# Tracing mutations in a minibinder against ribosome-binding factor A

The target was ribosome-binding factor A from a Planctomycetota bacterium.

Target sequence: MASDRRRKQLARAIQQRISHLLIYEMKDPRASFVTITGVDINQDLSIAEIRYTTLESGARSKTQHMLDHAAGFLRTQIAHEIDIRSAPRLDFQYDLGAERVALIEQLLIDAKKGEPAEVDSDSDESQGPQTEA

Starting binder: SRDFQRRFIRRLDRFFDSARREFARKRERGEETERDRKRARAIELYYREWQEIKKSGSREELIRFFFFLLRKAKSLGQKELERALLEAIKQ

The predicted pose of the binder on its target:
């Protein structure tokens, strides 16, 4: 059984590599609008659940099909780049929670503009969820 | 407020113009690597989406695009881009 530390390390590596591949190595331009929001790996390292969102409005189904079709290619690239004999199978799932966070981020910016009109990037405002491009 | 939108649009226009000029210079000098071509392709895709968002005038789309780019900058470790985006919403 892989340790929790090993699984987390592998998940971070997979997230970084998939994010890079989606931006730079995909033939379908829709891939560059996908954001990976998280990766969870099971204990025997056989499956990686890859959570994602997309900037492209109304494109959830098309994006899911594109990712499922590319899963084999992405898995092969991950295995080579992380230097492992067998990468986990990639299971892409749309992240409904991250979509709600983006809406909340908009509401927070709107609330700041309801005060004296100033938006300060140095404020205590939290960053959005971590994503790769 | 319209001041936020104008500042954000201006700063993001500068970012895209600067990035596109850098890649054009490398191309003209024959210094463009395959990596540069891939990065330029990604910049052009984001620039095209940026142009559509500006034309729509939608504040919601502007904010979504801002956080989308911020997440991309953070995931790529692009600290300069991340700082530029955060500066774009300052004041």

All structures and outcomes below were predicted by computation, and none was measured.

## 1. Asp3Glu, Arg35Glu, Arg39Glu, Lys90Ala

In the starting binder, the first reference, Arg39 rested against target Tyr24 and Arg35 grazed target His20. Binder Asp3 and Lys90 had no steady target contact.

This candidate was predicted to bind better and became the reference, with all four mutations kept. Glu35 and Glu39 retained the old contacts, and Ala90 brushed target Lys112. The pose shifted, bringing binder Phe4 onto target Ile109 and binder Leu45 onto target Phe33, but also binder Glu49 near the like-charged target Glu56. The added hydrophobic packing may have helped, though no single mutation could be credited.

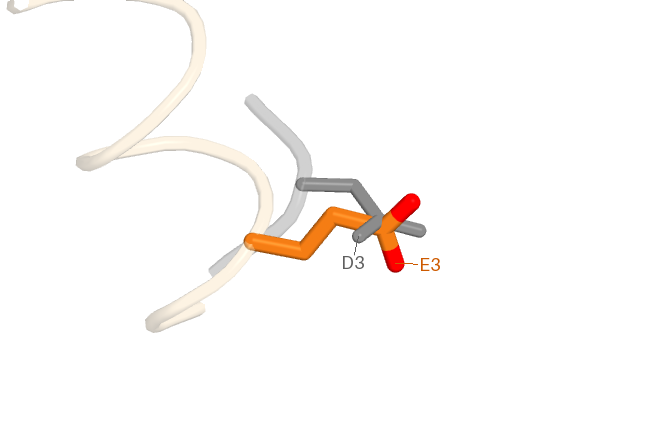
Asp3Glu, with the old side chain gray and the new one orange; target residues, blue in other close-ups, are too distant to appear. Here and below, any dashes link polar atoms that lie close in one sampled model; the text goes by what most predictions agree on, which may be fewer bonds.

## 2. Tyr46Pro, Phe67Met, Phe68Lys

Binder Tyr46 lay against target Ser32 and Phe33, hydrogen-bonding to the Ser32 backbone. Phe67 covered target Glu105 and Ile109, and Phe68 met target Phe33 and Leu55.

The candidate was predicted to bind far worse. It had no reliable pose, but losing three aromatic rings probably cost packing, and proline may have disrupted the binder's second helix.

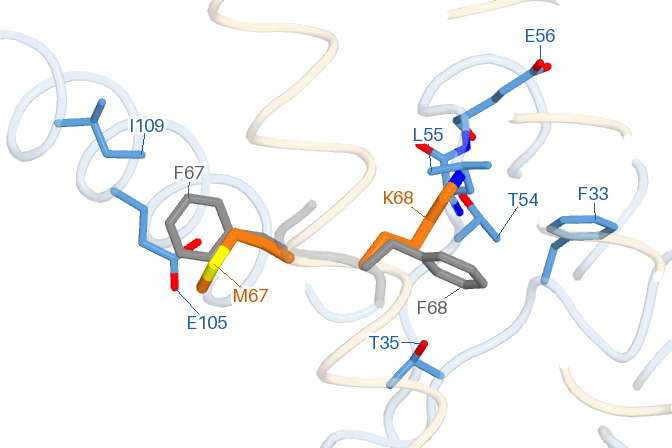
Phe67Met and Phe68Lys, overlaid on the reference pose near target Phe33, Leu55, Glu105 and Ile109.

## 3. Leu45Val, Ile63Tyr, Arg64Glu, Ile89Met

Binder Leu45 contacted target Pro29 and Phe33, and Ile63 met target Gln106. Arg64 formed a salt bridge with target Glu99 and a hydrogen bond to the target's Leu55 backbone. The backbone of Ile89 bonded to target Lys112.

Predicted binding was much worse, and the binder's placement was uncertain. Reversing the charge at position 64 may have turned attraction to target Glu99 into repulsion.

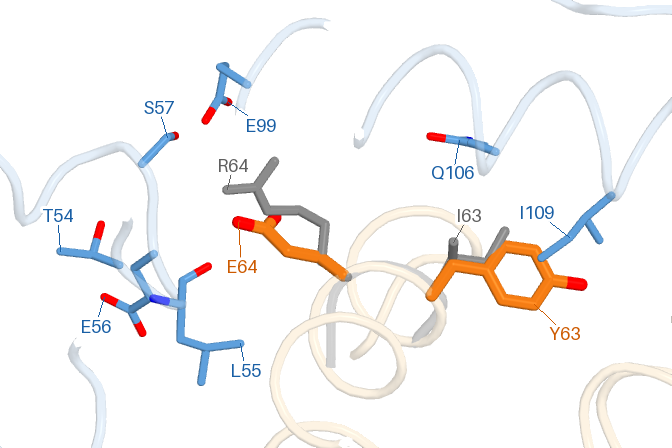
Ile63Tyr and Arg64Glu, overlaid on the reference pose near target Leu55, Glu99 and Gln106.

## 4. Glu35Gln, Glu60Ile, Gln91Arg

Binder Glu35 and Glu60 only skimmed target His20 and Gln106, respectively. The backbone of Gln91 hydrogen-bonded to target Lys113.

This candidate was predicted to bind about as well as the reference, which was retained. In a shifted pose, Ile60 settled against target Gln106, Gln35 grazed target His20 and Tyr24, and binder Arg41 bonded to the target's Lys27 backbone. Arg91 had no steady contact, so small gains and losses may have cancelled.

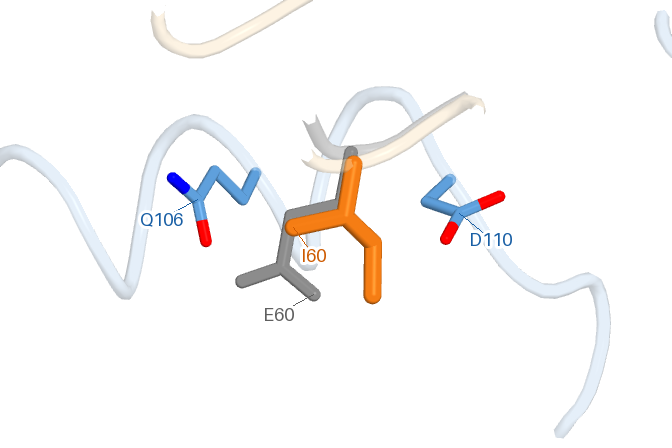
Glu60Ile near target Gln106 and Asp110, with the reference overlaid on the new pose.

## 5. Phe4Asp, Leu76Phe, Gln78Met, Ile89Gln

Binder Phe4 lay on target Ile109 and Lys113, and Leu76 on target Ile23 and Tyr24. Gln78 brushed target Tyr24, while Ile89 made its backbone bond to target Lys112.

The result was worse predicted binding. As the pose moved, Asp4 made no steady contact, and Phe76 kept target Ile23 but exchanged Tyr24 for Ser19. Met78 and Gln89 touched the target only lightly. Lost hydrophobic contact was a plausible cause.

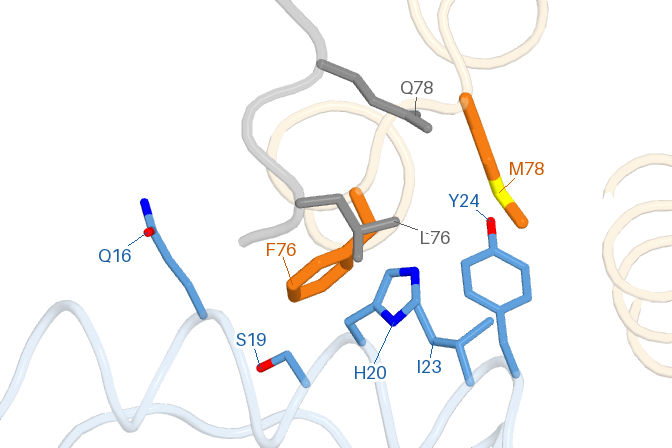
Leu76Phe and Gln78Met beside target Ser19, His20, Ile23 and Tyr24.

## 6. Leu45Ala, Phe68Ala, Leu76Ile

Binder Leu45 and Phe68 shared target Phe33 and also reached target Pro29 and Leu55, respectively. Leu76 spanned target Ile23 and Tyr24.

With these mutations, the design was predicted to bind far worse. Ala45 kept only target Phe33, Ile76 kept only target Ile23, and Ala68 made merely glancing contacts. The shifted binder gained contacts around target Leu55 to Ser57 but lost packing at Tyr24 and Glu25. The alanines were probably too small to cover this hydrophobic surface.

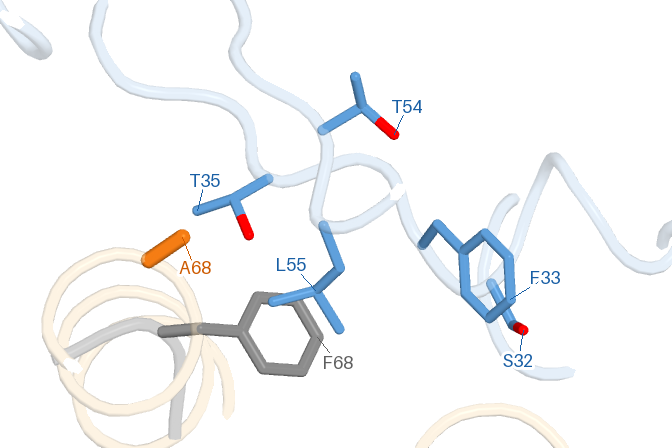
Phe68Ala near target Phe33, Thr35, Thr54 and Leu55.

## 7. Lys38Arg, Arg59Ile, Phe67Trp

Binder Lys38 lay along target Tyr24 and formed a salt bridge with target Glu25. Arg59 paired with target Asp110 and Glu115, and Phe67 covered target Glu105 and Ile109.

Binding was predicted to be much worse, with no dependable pose. Isoleucine could not replace arginine's salt bridges, and tryptophan may have fitted poorly in phenylalanine's place.

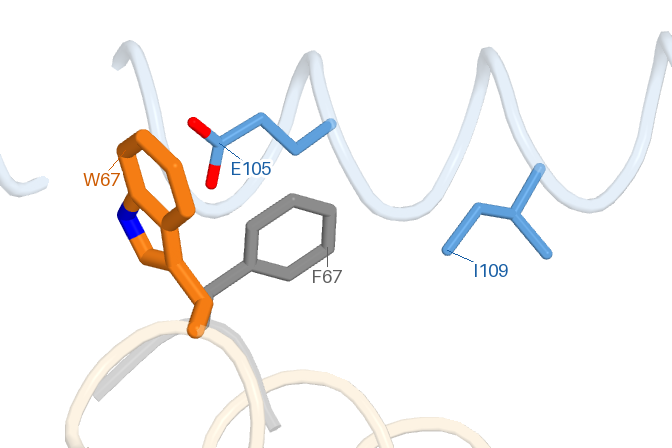
Phe67Trp, overlaid on the reference pose beside target Glu105 and Ile109.

## 8. Phe4Ala, Tyr46Phe, Phe67Asn

Binder Phe4 and Phe67 both leaned on the target helix carrying Ile109. Tyr46 contacted target Phe33 and bonded to the target's Ser32 backbone.

This combination was predicted to bind far worse and could not be placed with confidence. Likely costs included the two rings removed from that helix and the missing tyrosine hydroxyl, since a phenylalanine side chain cannot donate an equivalent hydrogen bond.

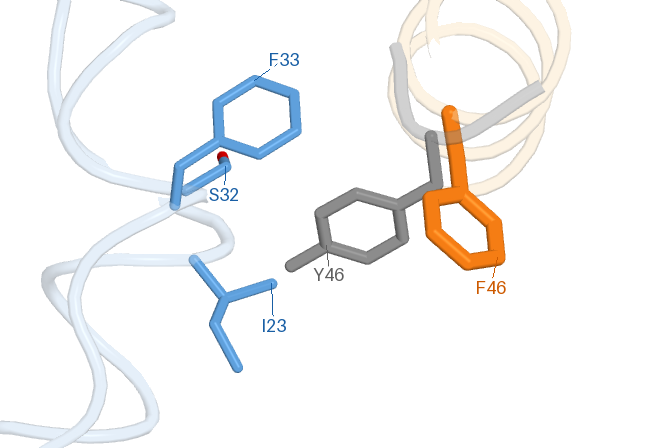
Tyr46Phe, overlaid on the reference pose near target Ile23, Ser32 and Phe33.

## 9. Ser1His, Phe67Lys, Ile89Thr, Ala90Glu

Binder Ser1 grazed target Glu115, and Phe67 sat on target Glu105 and Ile109. Ile89 bonded to target Lys112, which Ala90 brushed.

The prediction was for far worse binding. In an altered pose, Lys67 met target Ile104 and formed a salt bridge with target Glu105, while binder Ser75 gained hydrogen bonds. However, binder positions 1, 89 and 90 lost their contacts, and Phe4 its packing. The new polar interactions apparently did not make up for uncovering target Ile109 and these other losses.

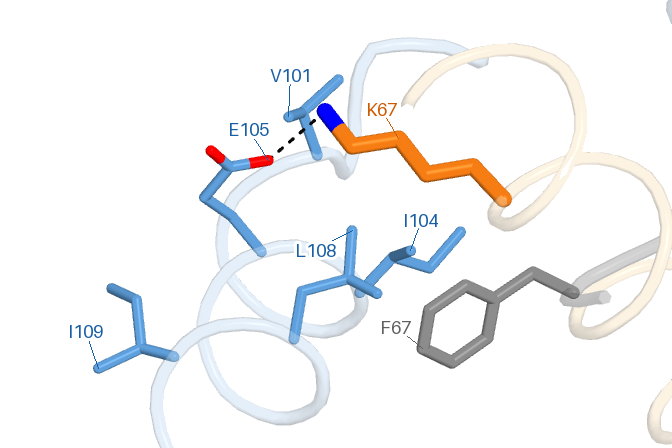
Phe67Lys among target Ile104, Glu105, Leu108 and Ile109.

## 10. Ser1Pro, Glu35Leu, Leu45Val, Phe65Tyr

Binder Ser1 and Glu35 lightly touched target Glu115 and His20, respectively. Leu45 rested on target Pro29 and Phe33, and Phe65 on target Leu55.

The candidate was predicted to bind much worse, and no trustworthy pose emerged. Valine, shorter than leucine and less suited to helices, may have fallen short of target Pro29 as alanine had, though its effect was not isolated.

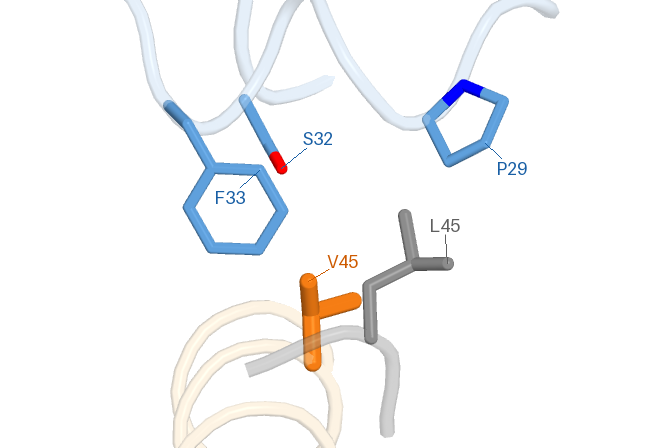
Leu45Val beside target Pro29, Ser32 and Phe33.

## 11. Glu35Tyr, Glu49Met, Glu60Lys, Phe68Leu

Binder Glu49 and Phe68 both contacted target Phe33 and Leu55, with Glu49 close to the negative charge of target Glu56. Glu35 skimmed target His20, and Glu60 target Gln106.

Together, the mutations gave far worse predicted binding and left the pose unresolved. Any relief of repulsion at position 49 was apparently outweighed, perhaps by losing the broad ring at position 68.

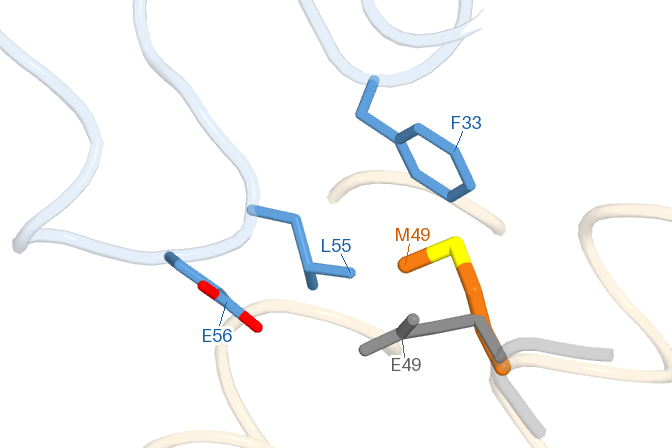
Glu49Met, overlaid on the reference pose near target Phe33, Leu55 and Glu56.

## 12. Glu22Arg, Glu39Arg, Leu62Ile, Arg71Phe

Binder Arg71 lay against target Thr35 and formed a salt bridge with target Glu105. Glu39 met target Tyr24, while Glu22 and Leu62 had no steady target partners.

This design was predicted to bind far worse. Phe71 and Arg39 preserved the packing, and binder Ser75 and Leu76 gained contacts, but the salt bridge disappeared. That loss was the most visible explanation, although undoing the earlier mutation at position 39 may also have mattered.

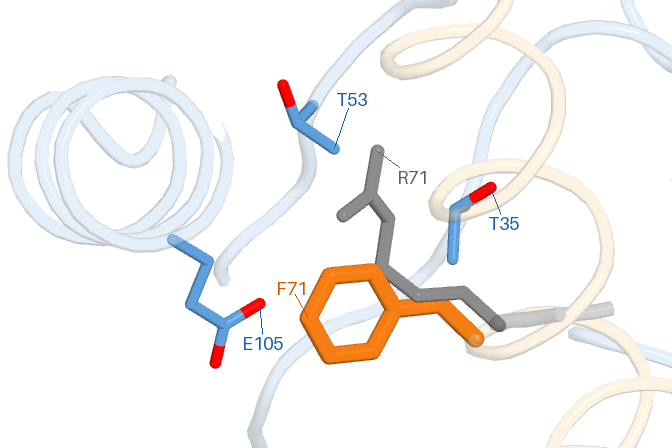
Arg71Phe near target Thr35, Thr53 and Glu105.

## 13. Lys38Ile, Ala42Glu, Tyr46Glu

Binder Lys38 and Ala42 contacted target Tyr24, with Lys38 also pairing with target Glu25. Tyr46 engaged target Ser32 and Phe33.

Much worse binding was predicted, without a credible pose. The mutations removed a salt-bridge partner and put two carboxylates at largely nonpolar contacts, where shedding their water would probably be costly.

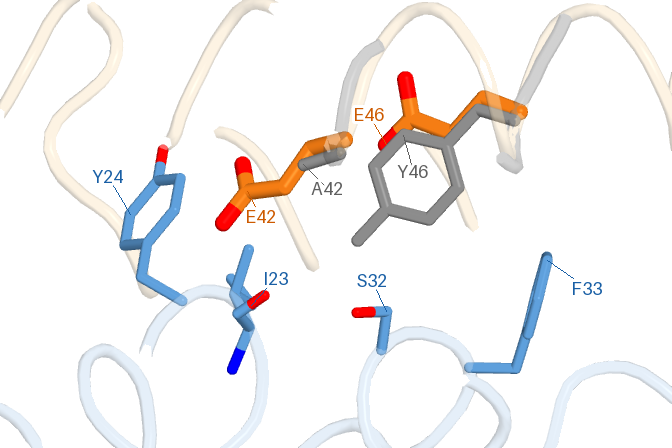
Tyr46Glu and Ala42Glu, overlaid on the reference pose near target Ile23, Tyr24, Ser32 and Phe33.

## 14. Ser1Lys, Phe67His, Leu76Val

Binder Ser1 brushed target Glu115, Phe67 covered target Glu105 and Ile109, and Leu76 lay across target Ile23 and Tyr24.

Compared with the reference, the candidate was predicted to bind far worse. The pose changed, leaving Lys1 without steady contact, His67 just reaching target Glu105, and Val76 grazing target Ser19 and Ile23. Binder Phe4 and Ala42 also lost packing. Poorer coverage of target Ile109 and Tyr24 was the likely cause.

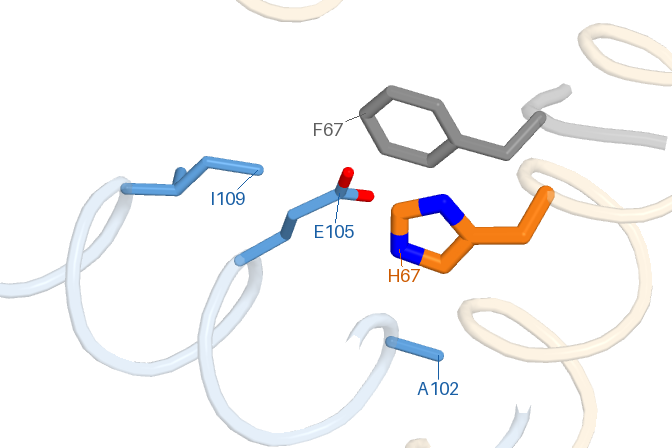
Phe67His beside target Ala102, Glu105 and Ile109.

## 15. Tyr46Asp, Phe67Tyr, Lys72Ala

Binder Lys72 touched target Ile23 and hydrogen-bonded to the backbone of target Val34, in a strand. Tyr46 engaged target Ser32 and Phe33, and Phe67 met target Glu105 and Ile109.

Predicted binding came out far worse, and the binder had no well-defined placement. Losing the side chains that bonded to the target's backbone may have been responsible, and the hydroxyl added at position 67 could not be judged separately.

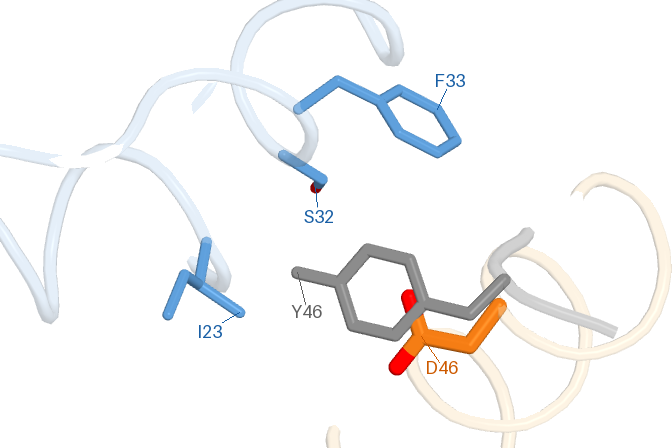
Tyr46Asp, overlaid on the reference pose near target Ile23, Ser32 and Phe33.

## 16. Arg2Glu, Lys72Gln, Lys74Arg

Binder Arg2 and Lys74 made no steady target contact. Lys72 rested on target Ile23 and bonded to the target's Val34 backbone.

The candidate was predicted to bind better and became the reference. Gln72 kept both contacts and added hydrogen bonds to target Thr35 and the target's Ser32 backbone, while Glu2 and Arg74 stayed unengaged. In the shifted pose, binder Gln78 bonded to target Tyr24, Arg41 bonded to the target's Lys27 backbone, and Leu76 reached target His20. Binder Arg7 moved away from the like-charged target Lys113, though Phe4 left target Ile109.

Glutamine's amide can both donate and accept hydrogen bonds, which probably suited this site, but the mutation was never tried alone.

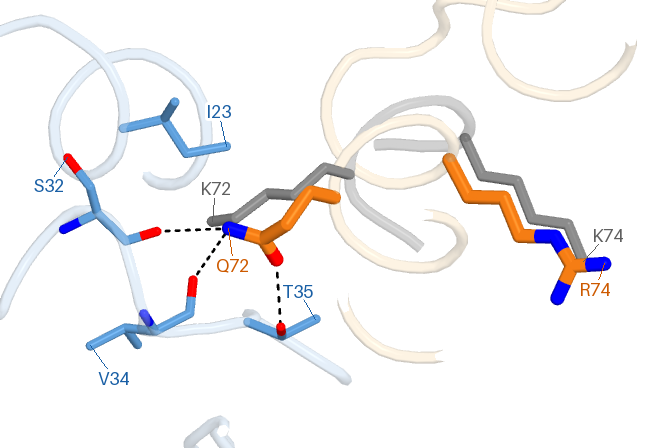
Lys72Gln and Lys74Arg, with target Ile23, Ser32, Val34 and Thr35.

## The resulting design

Candidate 16 was the best overall and was predicted to bind far better than the start. It carried Arg2Glu, Asp3Glu, Arg35Glu, Arg39Glu, Lys72Gln, Lys74Arg and Lys90Ala.

Final binder: SEEFQRRFIRRLDRFFDSARREFARKRERGEETEEDRKEARAIELYYREWQEIKKSGSREELIRFFFFLLRQARSLGQKELERALLEAIAQ

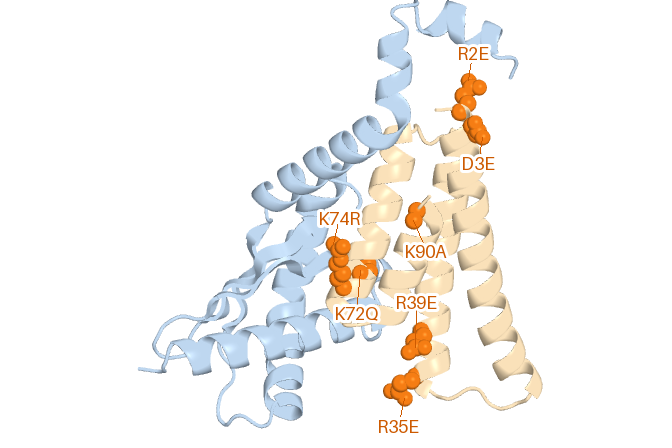
The final complex, with the target pale blue, the binder pale orange and side chains that differ from the start as orange spheres.

## What this target wants from a binder

Because mutations came in groups, preferences at single positions remained inferences. The predictions favored binder Leu45, Tyr46 and Phe68 around target Phe33, Phe67 against target Ile109, and Leu76 across target Ile23 and Tyr24. Around that hydrophobic core, they favored tyrosine at 46 and glutamine at 72 for hydrogen bonds to the target's backbone. They also favored positive side chains at binder positions 38, 59 and 71, facing target Glu25, Asp110 and Glu105, respectively.

The predictions disfavored candidates that shrank the core side chains, charged them or removed those salt bridges. Even conservative core replacements appeared only in candidates predicted to bind worse, suggesting that shape mattered as well as hydrophobicity.